The target was a HicB family antitoxin of a type II toxin-antitoxin system from Actinomycetota, possibly a single domain of it.

Target sequence: MNVRILHHHEPPYGWWFDSPDVPGLSGSADTLAVARGEAESVVRWHLTCEAEEAGLPAPDIAAVEFEHFVNDPAAAVPAAA

Starting antibody Fv, with heavy (HC) and light (LC) chains each numbered sequentially: VH: EVQLVESGGGLVQPGGSLRLSCAASGFTFRYAQIHWVRQAPGKGLEWVAYIIILIDDTSYADSVKGRFTISADTSKNTAYLQMNSLRAEDTAVYYCARGKSPNTNYLDYWGQGTLVTVSS VL: DIQMTQSPSSLSASVGDRVTITCRASQSVFNFLAWYQQKPGKAPKLLIYSTSKLASGVPSRFSGSRSGTDFTLTISSLQPEDFATYYCQQTRLEPLTFGQGTKVEIK

Predicted structure:
């Protein structure tokens, strides 16, 4: 499973993220470096909760792959894992 | 079916204590957050406290900090709000509500509430 | 603490009207804003989470949007069952404060 993470910069408050692949996913961090790690952790828990709510088997969280993107006009290039 | 059932409300004198219960069913309790939200008669909603059950992380509104304690018992699928040193301004309907994951702070299911009246 | 200011405090509208309720945060809450509906004598019900995402079972006439620290709940065509009080809640920073509510009355 491949999950795209979009990171948004809102100075001076920090970074927040969402995902087009995981509706309802969100989170935030003070720096992009922390946000990347937090986003991966949050996605794994979110997928587990969604599967249980839908009555589906727990996902293989170790097999989840991430692509990180930065949605910032001054730095409009994808963030690398 | 997700259900949250509050109990333990009642009439209590100022300075008294009361423990509210929130019995949960229909979801994996340890993965959720449980929040308490109160509503004074004819007034709006006020967030009171939450617990992120998996990591036993708690937070409180300033108006109740030091007087109220939120806890959870995963063996009983039940969250609690221990209310001490009660004041008249604590009079409200107390709702428990669920955040469906450890990082989900919005409340997708609510109980029907239990009334706490603090009066002489 | 982050203050959430809703406007208007109340409104009256006819069935079929487009209704707009706004909520302003005293500082950035990012996208972490929820809307709830509460009918008299009932518990609140989640309508919108993460600014614009519809909760399960919520009719598509409800929508949410953001401009900076201003958030909007829109009902595109008001129905009789939409008579209720609506609350926003910021879910970024504890305390997870609610707006004061907006009462929607059907003419």
């Amino acid at each position: 499973m491949n999950v795209r993470i979009l990171h948004h910069h809102e100075p001076p408050y920090g970074w927040w993220f969402d995902s087009p692949d995981v509706p309802g996913l969100s989170g935030s961090a003070d720096t992009l470096a922390v946000a990347r790690g937090e986003a991966e952790s949050v996605v794994r828990w979110h997928l587990t909760c969604e599967a249980e709510e839908a009555g589906l088997p727990a996902p293989d969280i170790a097999a989840v792959e991430f692509e990180h993107f930065v949605n910032d006009p001054a730095a409009a290039v994808p963030a690398a894992a | 079916e997700v259900q949250l059932v509050e109990s333990g409300g009642g009439l209590v004198q100022p300075g008294g204590s009361l423990r509210l219960s929130c019995a949960a069913s229909g979801f994996t309790f340890r993965y959720a957050q449980i929040h308490w939200v109160r509503q004074a008669p004819g007034k709006g909603l006020e967030w009171v406290a939450y617990i992120i059950i998996l990591i036993d992380d708690t937070s409180y509104a300033d108006s109740v900090k030091g007087r109220f304690t939120i806890s959870a018992d995963t063996s009983k699928n039940t969250a609690y709000l221990q209310m001490n040193s009660l004041r008249a301004e604590d009079t409200a309907v107390y709702y428990c509500a669920r955040g469906k994951s450890p990082n989900t702070n919005y409340l997708d299911y609510w109980g029907q509430g239990t009334l706490v009246t603090v009066s002489s | 603490d982050i203050q959430m200011t809703q406007s208007p405090s109340s409104l009256s509208a006819s069935v079929g009207d487009r209704v707009t309720i706004t909520c302003r945060a005293s500082q950035s809450v990012f996208n972490f804003l929820a809307w709830y509906q509460q009918k008299p004598g009932k518990a609140p019900k989640l309508l919108i989470y993460s600014t614009s995402k519809l909760a399960s079972g919520v009719p598509s006439r409800f929508s949410g949007s953001r401009s900076g620290t201003d958030f909007t709940l829109t009902i595109s065509s008001l129905q009789p069952e939409d008579f209720a009080t609506y609350y926003c809640q910021q879910t970024r920073l504890e305390p997870l404060t609610f707006g004061q509510g907006t009462k929607v009355e059907i003419k």

All structures and effects on binding described here came from computation, not from experiment.

The first variant was HC K100L + LC F30L. HC K100, in CDR-H3, had formed a salt bridge with target E50, while LC F30, in CDR-L1, had packed against target E10, Y13, G14, W16 and S28. The pair was predicted to be neutral, so the starting design remained the template. HC L100 lay against target G24, and LC L30 retained only target E10 and W16. New contacts from neighboring CDR-H3 residues may have offset the losses.

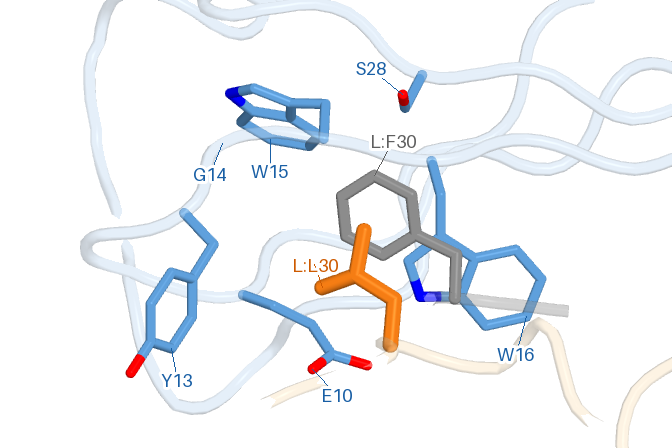
LC F30L is shown with target E10, Y13, G14, W15, W16 and S28, the old side chain in gray, the new in orange and the target in blue. In every panel, a dashed line is a polar contact in that particular model; the description keeps to bonds found in a majority of the models.

HC S101Y + LC F30Q changed the same phenylalanine and a CDR-H3 serine with no stable target contact. Computed binding went down, and neither substitution was kept. HC Y101 hydrogen-bonded to target P23 and H46, and LC Q30 still reached target E10, Y13 and W16. A polar amide may have covered this aromatic patch poorly, though the tyrosine could share the blame.

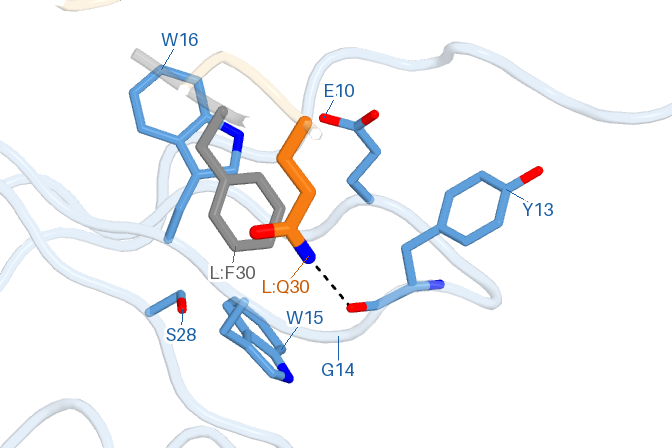
LC F30Q is shown with target E10, Y13, G14, W15, W16 and S28.

HC S101N + HC N103Y altered that serine and a nearby asparagine, which had hydrogen-bonded to the backbone of target S26 and packed against target V42. This was predicted to improve binding and became the template. HC N101 made no stable contact, and HC Y103 kept V42 without the hydrogen bond. A ring might cover valine better, but the contacts did not clearly explain the gain.

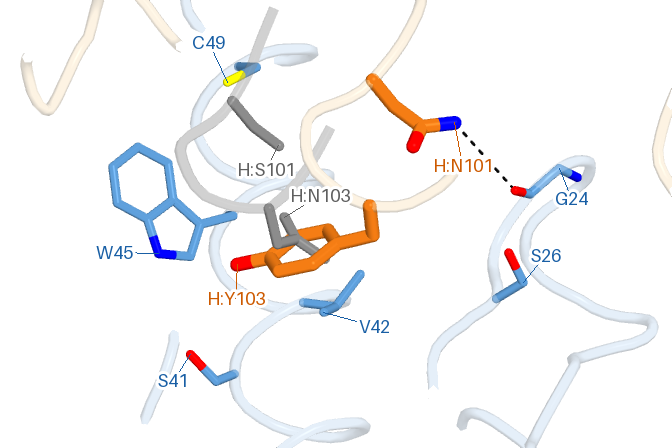
HC N103Y and HC S101N are shown with target G24, S26, S41, V42, W45 and C49.

LC Q27P + LC F30T replaced a CDR-L1 glutamine that grazed target Y13, along with the phenylalanine on the aromatic patch. The variant was a much poorer predicted binder and was dropped. It could not be placed reliably on the target. Threonine offers little of a ring's surface, and proline may have distorted the loop.

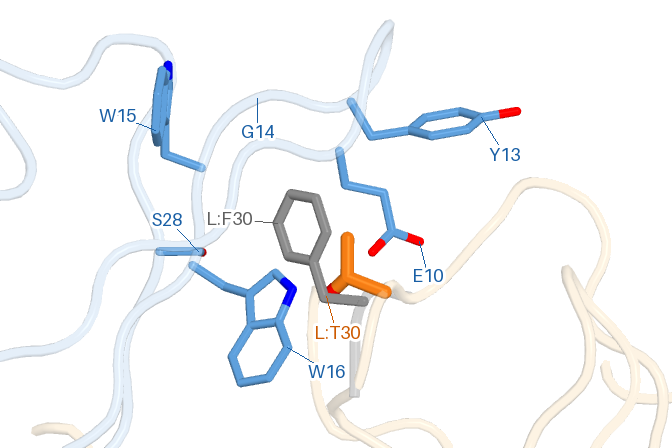
LC F30T is shown with target E10, Y13, G14, W15, W16 and S28.

In HC Y31L + HC T104D, the CDR-H1 tyrosine had packed against target C49 and E52, hydrogen-bonding to the latter, and the CDR-H3 threonine had only brushed target G24. The combination was predicted to be beneficial and became the template. HC L31 retained C49, both HC D104 and HC N101 now hydrogen-bonded to target S26, and HC K100 paired with target E53. Polar anchoring at S26 was a plausible cause, although the leucine may also have helped.

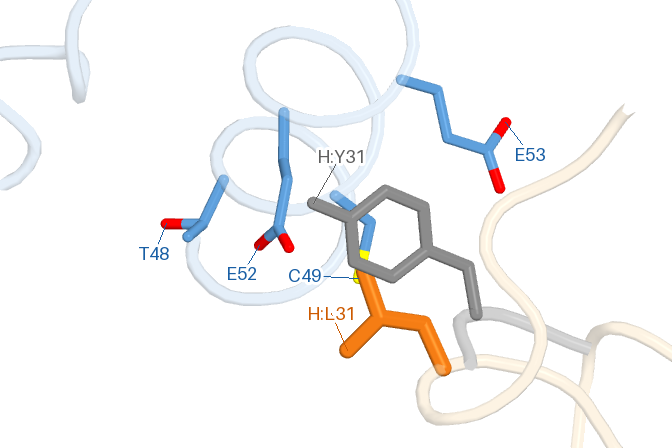
HC Y31L is shown with target T48, C49, E52 and E53.

LC Q27M replaced the glutamine resting against target Y13. Computed binding was essentially unchanged, and the template stayed. Methionine made the same contact, suggesting that it did not depend on the amide.

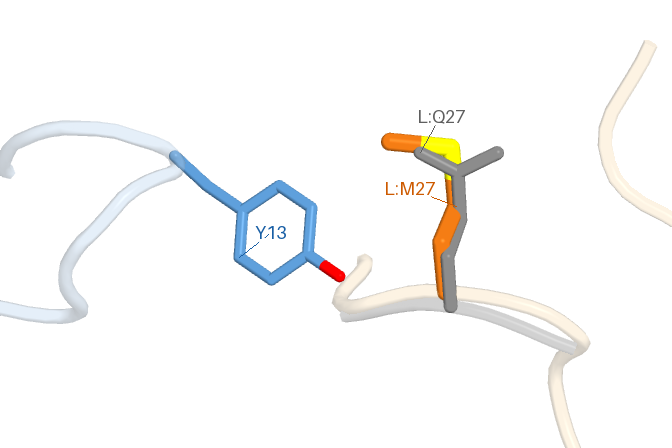
LC Q27M is shown with target Y13.

LC F32I + LC R92H changed a CDR-L1 ring lying on target W16, S26 and G27, and a CDR-L3 arginine marginally touching target Y13. The pair was predicted to weaken binding greatly and was discarded. LC I32 kept only G27, LC H92 grazed target S28, and HC Y103 lost contacts it had been making with target S28 and E38. Either substitution could have unsettled the packing between the loops.

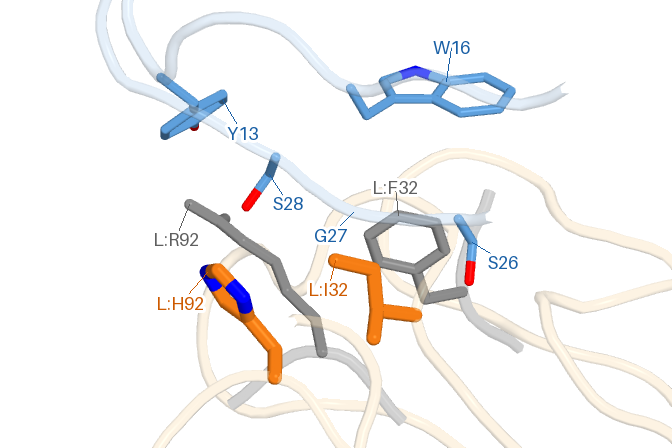
LC F32I and LC R92H are shown with target Y13, W16, S26, G27 and S28.

LC F32L + LC K53R changed that ring again, plus a CDR-L2 lysine loosely contacting target D18, G24 and L25. The predicted effect was neutral, leaving the template in place. LC L32 also kept only target G27, while LC R53 formed a salt bridge with D18. Either the bridge compensated, or the ring was dispensable and the preceding decline owed more to isoleucine's branching or the loss of LC R92.

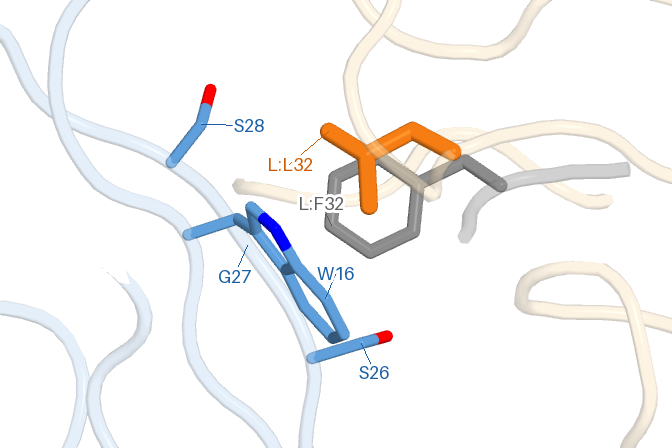
LC F32L is shown with target W16, S26, G27 and S28.

HC Y106N + LC N31Y replaced a CDR-H3 tyrosine skimming target G24 and a CDR-L1 asparagine packed against target W16. This was predicted to impair binding and was not retained. HC N106 made no stable contact, and LC Y31 stayed on W16. HC N101 lost its hydrogen bonds to target S26 and HC K100 its salt bridge, so a shift of CDR-H3 may have been responsible.

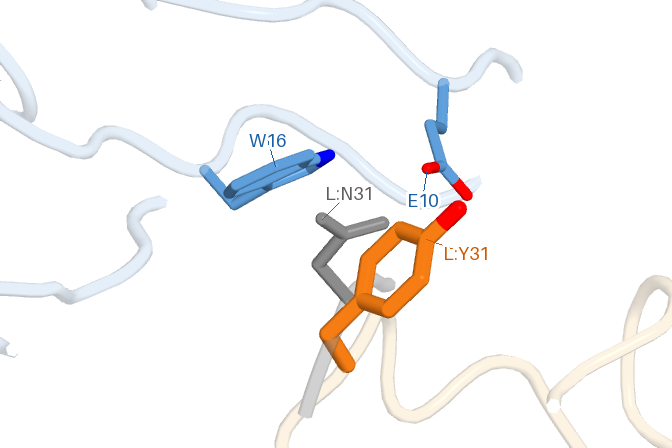
LC N31Y is shown with target E10 and W16.

In HC T28K + LC R92V, the CDR-H1 threonine had packed against target E53, and the arginine had grazed target Y13. Computed binding fell sharply, and the template was unchanged. HC K28 touched E53 without forming a salt bridge, while LC V92 brushed target S28, which HC Y103 no longer reached. These modest changes hardly explained the drop, but losing LC R92 had again accompanied a large decline.

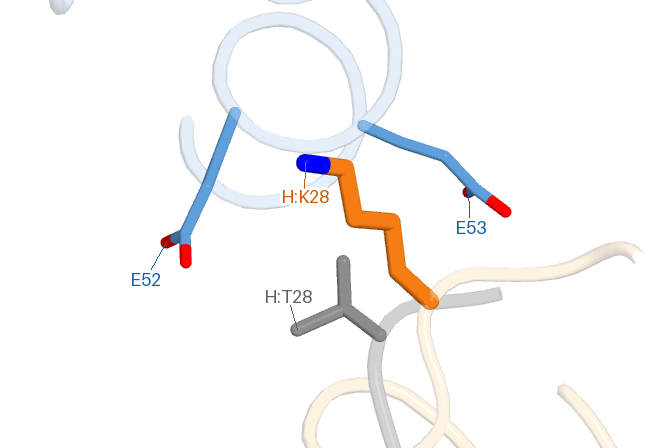
HC T28K is shown with target E52 and E53.

HC L54I + LC R92K exchanged a CDR-H2 leucine at the fringe of target W45 and the arginine beside target Y13. The variant was predicted to be neutral and was not adopted. HC I54 lost its faint contact, whereas LC K92 remained near Y13. Lysine's length, positive charge or both may have preserved what histidine and valine could not.

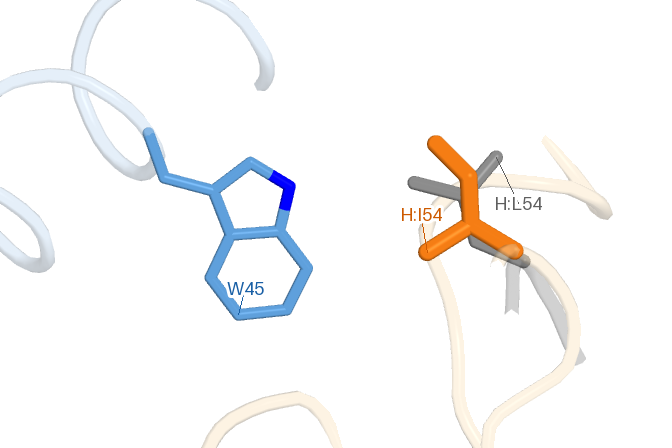
HC L54I is shown with target W45.

HC T28Y + LC F30N replaced the threonine against target E53 and the phenylalanine spanning the patch around target Y13 and W16. This was predicted to be strongly deleterious and was set aside. No reliable bound structure emerged. As with LC F30T, a small polar residue probably failed to replace the ring, though the bulky HC tyrosine could have contributed.

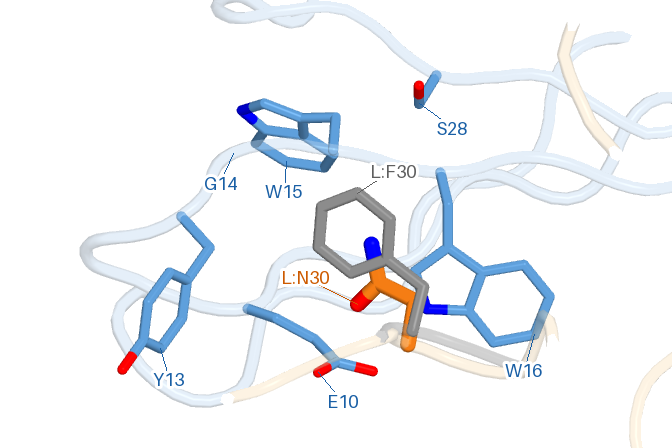
LC F30N is shown with target E10, Y13, G14, W15, W16 and S28, the variant overlaid on the template's pose.

HC T28A + LC K53L changed the same threonine and the lysine near target D18, G24 and L25. Computed binding went up, and this became the template. HC A28 packed against target E52, and LC L53 only brushed G24. Elsewhere, HC R98 formed a salt bridge with target E53, LC F32 regained target S28, and LC R92 hydrogen-bonded to the backbone of target Y13. The antibody may have seated better overall, but neither substitution could be credited alone.

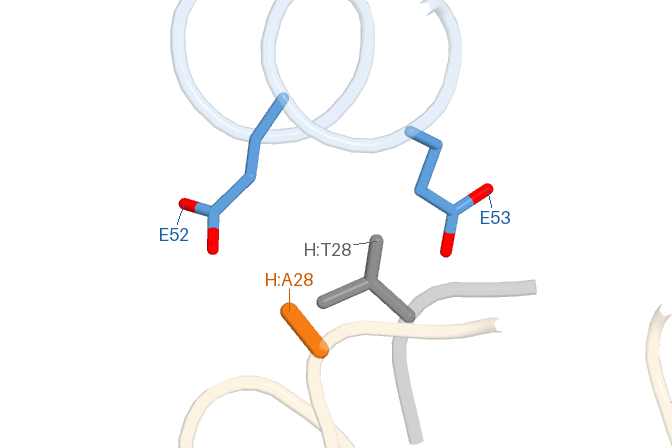
HC T28A is shown with target E52 and E53.

HC A28P then replaced the alanine lying against target E52. It was predicted to strengthen binding and was carried forward. Proline touched both target E52 and E53. Its compact ring probably fitted this helical surface and may have stiffened CDR-H1.

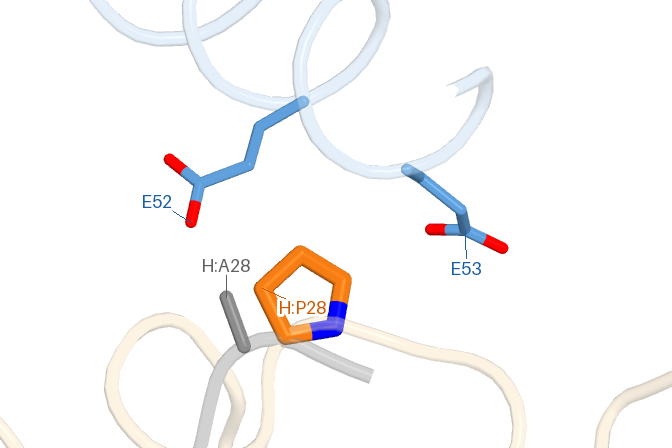
HC A28P is shown with target E52 and E53.

HC R30N + LC R92I removed a CDR-H1 arginine salt-bridged to target E52 and the arginine hydrogen-bonded to the backbone of target Y13. The result was a far poorer predicted binder and was not kept. HC N30 made no stable contact, and LC I92 merely grazed target S28. Both polar links were gone, and losing positive charge against an acidic target was probably costly.

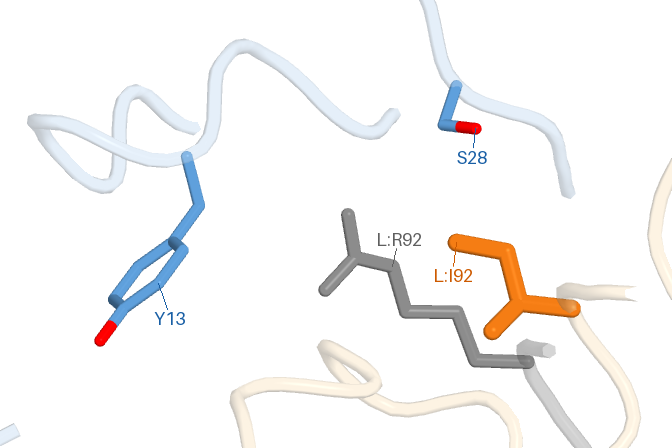
LC R92I is shown with target Y13 and S28.

HC D104N + LC T51A changed the aspartate hydrogen-bonded to target S26 and a CDR-L2 threonine without stable contacts. Computed binding stayed about level, and the template stood. HC N104 kept the hydrogen bond and LC A51 remained out of contact, suggesting that S26 needed a polar partner rather than a charge.

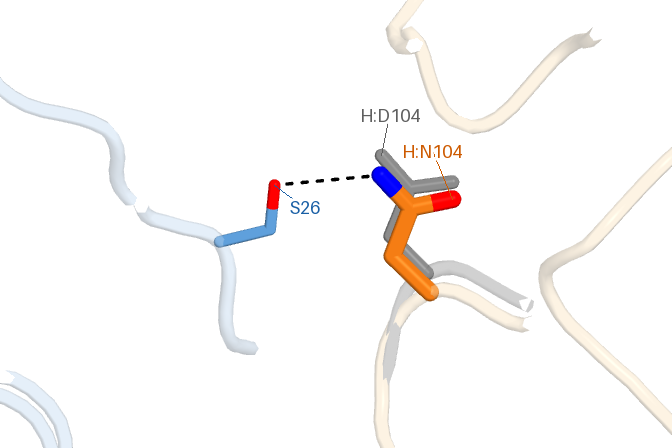
HC D104N is shown with target S26.

The best design carried HC T28P + Y31L + S101N + N103Y + T104D and LC K53L. It was a far better predicted binder than the start, with a confidently modelled interface.

Final sequence: VH: EVQLVESGGGLVQPGGSLRLSCAASGFPFRLAQIHWVRQAPGKGLEWVAYIIILIDDTSYADSVKGRFTISADTSKNTAYLQMNSLRAEDTAVYYCARGKNPYDNYLDYWGQGTLVTVSS VL: DIQMTQSPSSLSASVGDRVTITCRASQSVFNFLAWYQQKPGKAPKLLIYSTSLLASGVPSRFSGSRSGTDFTLTISSLQPEDFATYYCQQTRLEPLTFGQGTKVEIK

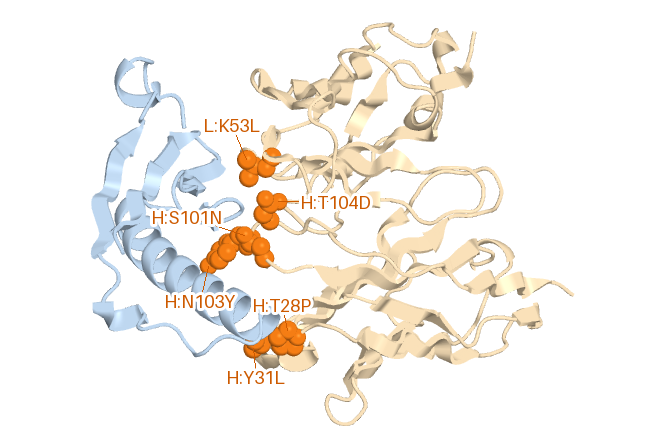
The final complex is shown with the target in pale blue, the antibody in pale orange and the substituted side chains as orange spheres.

Although most substitutions were tested in pairs, the predictions favored a consistent pattern. On the target's strands, the patch around Y13 and W16 suited a large hydrophobic residue at LC 30, with phenylalanine covering it most fully. LC F32 lay alongside, LC S28 and R66 engaged target E10, and LC 92 favored arginine or lysine. In the middle, target S26 suited hydrogen-bonding side chains at HC 101 and 104, while HC Y103 spanned target G27, S28, V42 and E38. On the helix, the models favored compact proline at HC 28, leucine at HC 31 against target W45 and C49, and arginines at HC 30 and 98 for target E52 and E53. LC 27 and HC 54 tolerated similarly sized replacements. The predictions argued against polar residues at LC 30, short or uncharged residues at LC 92 and, less certainly, long or bulky ones at HC 28.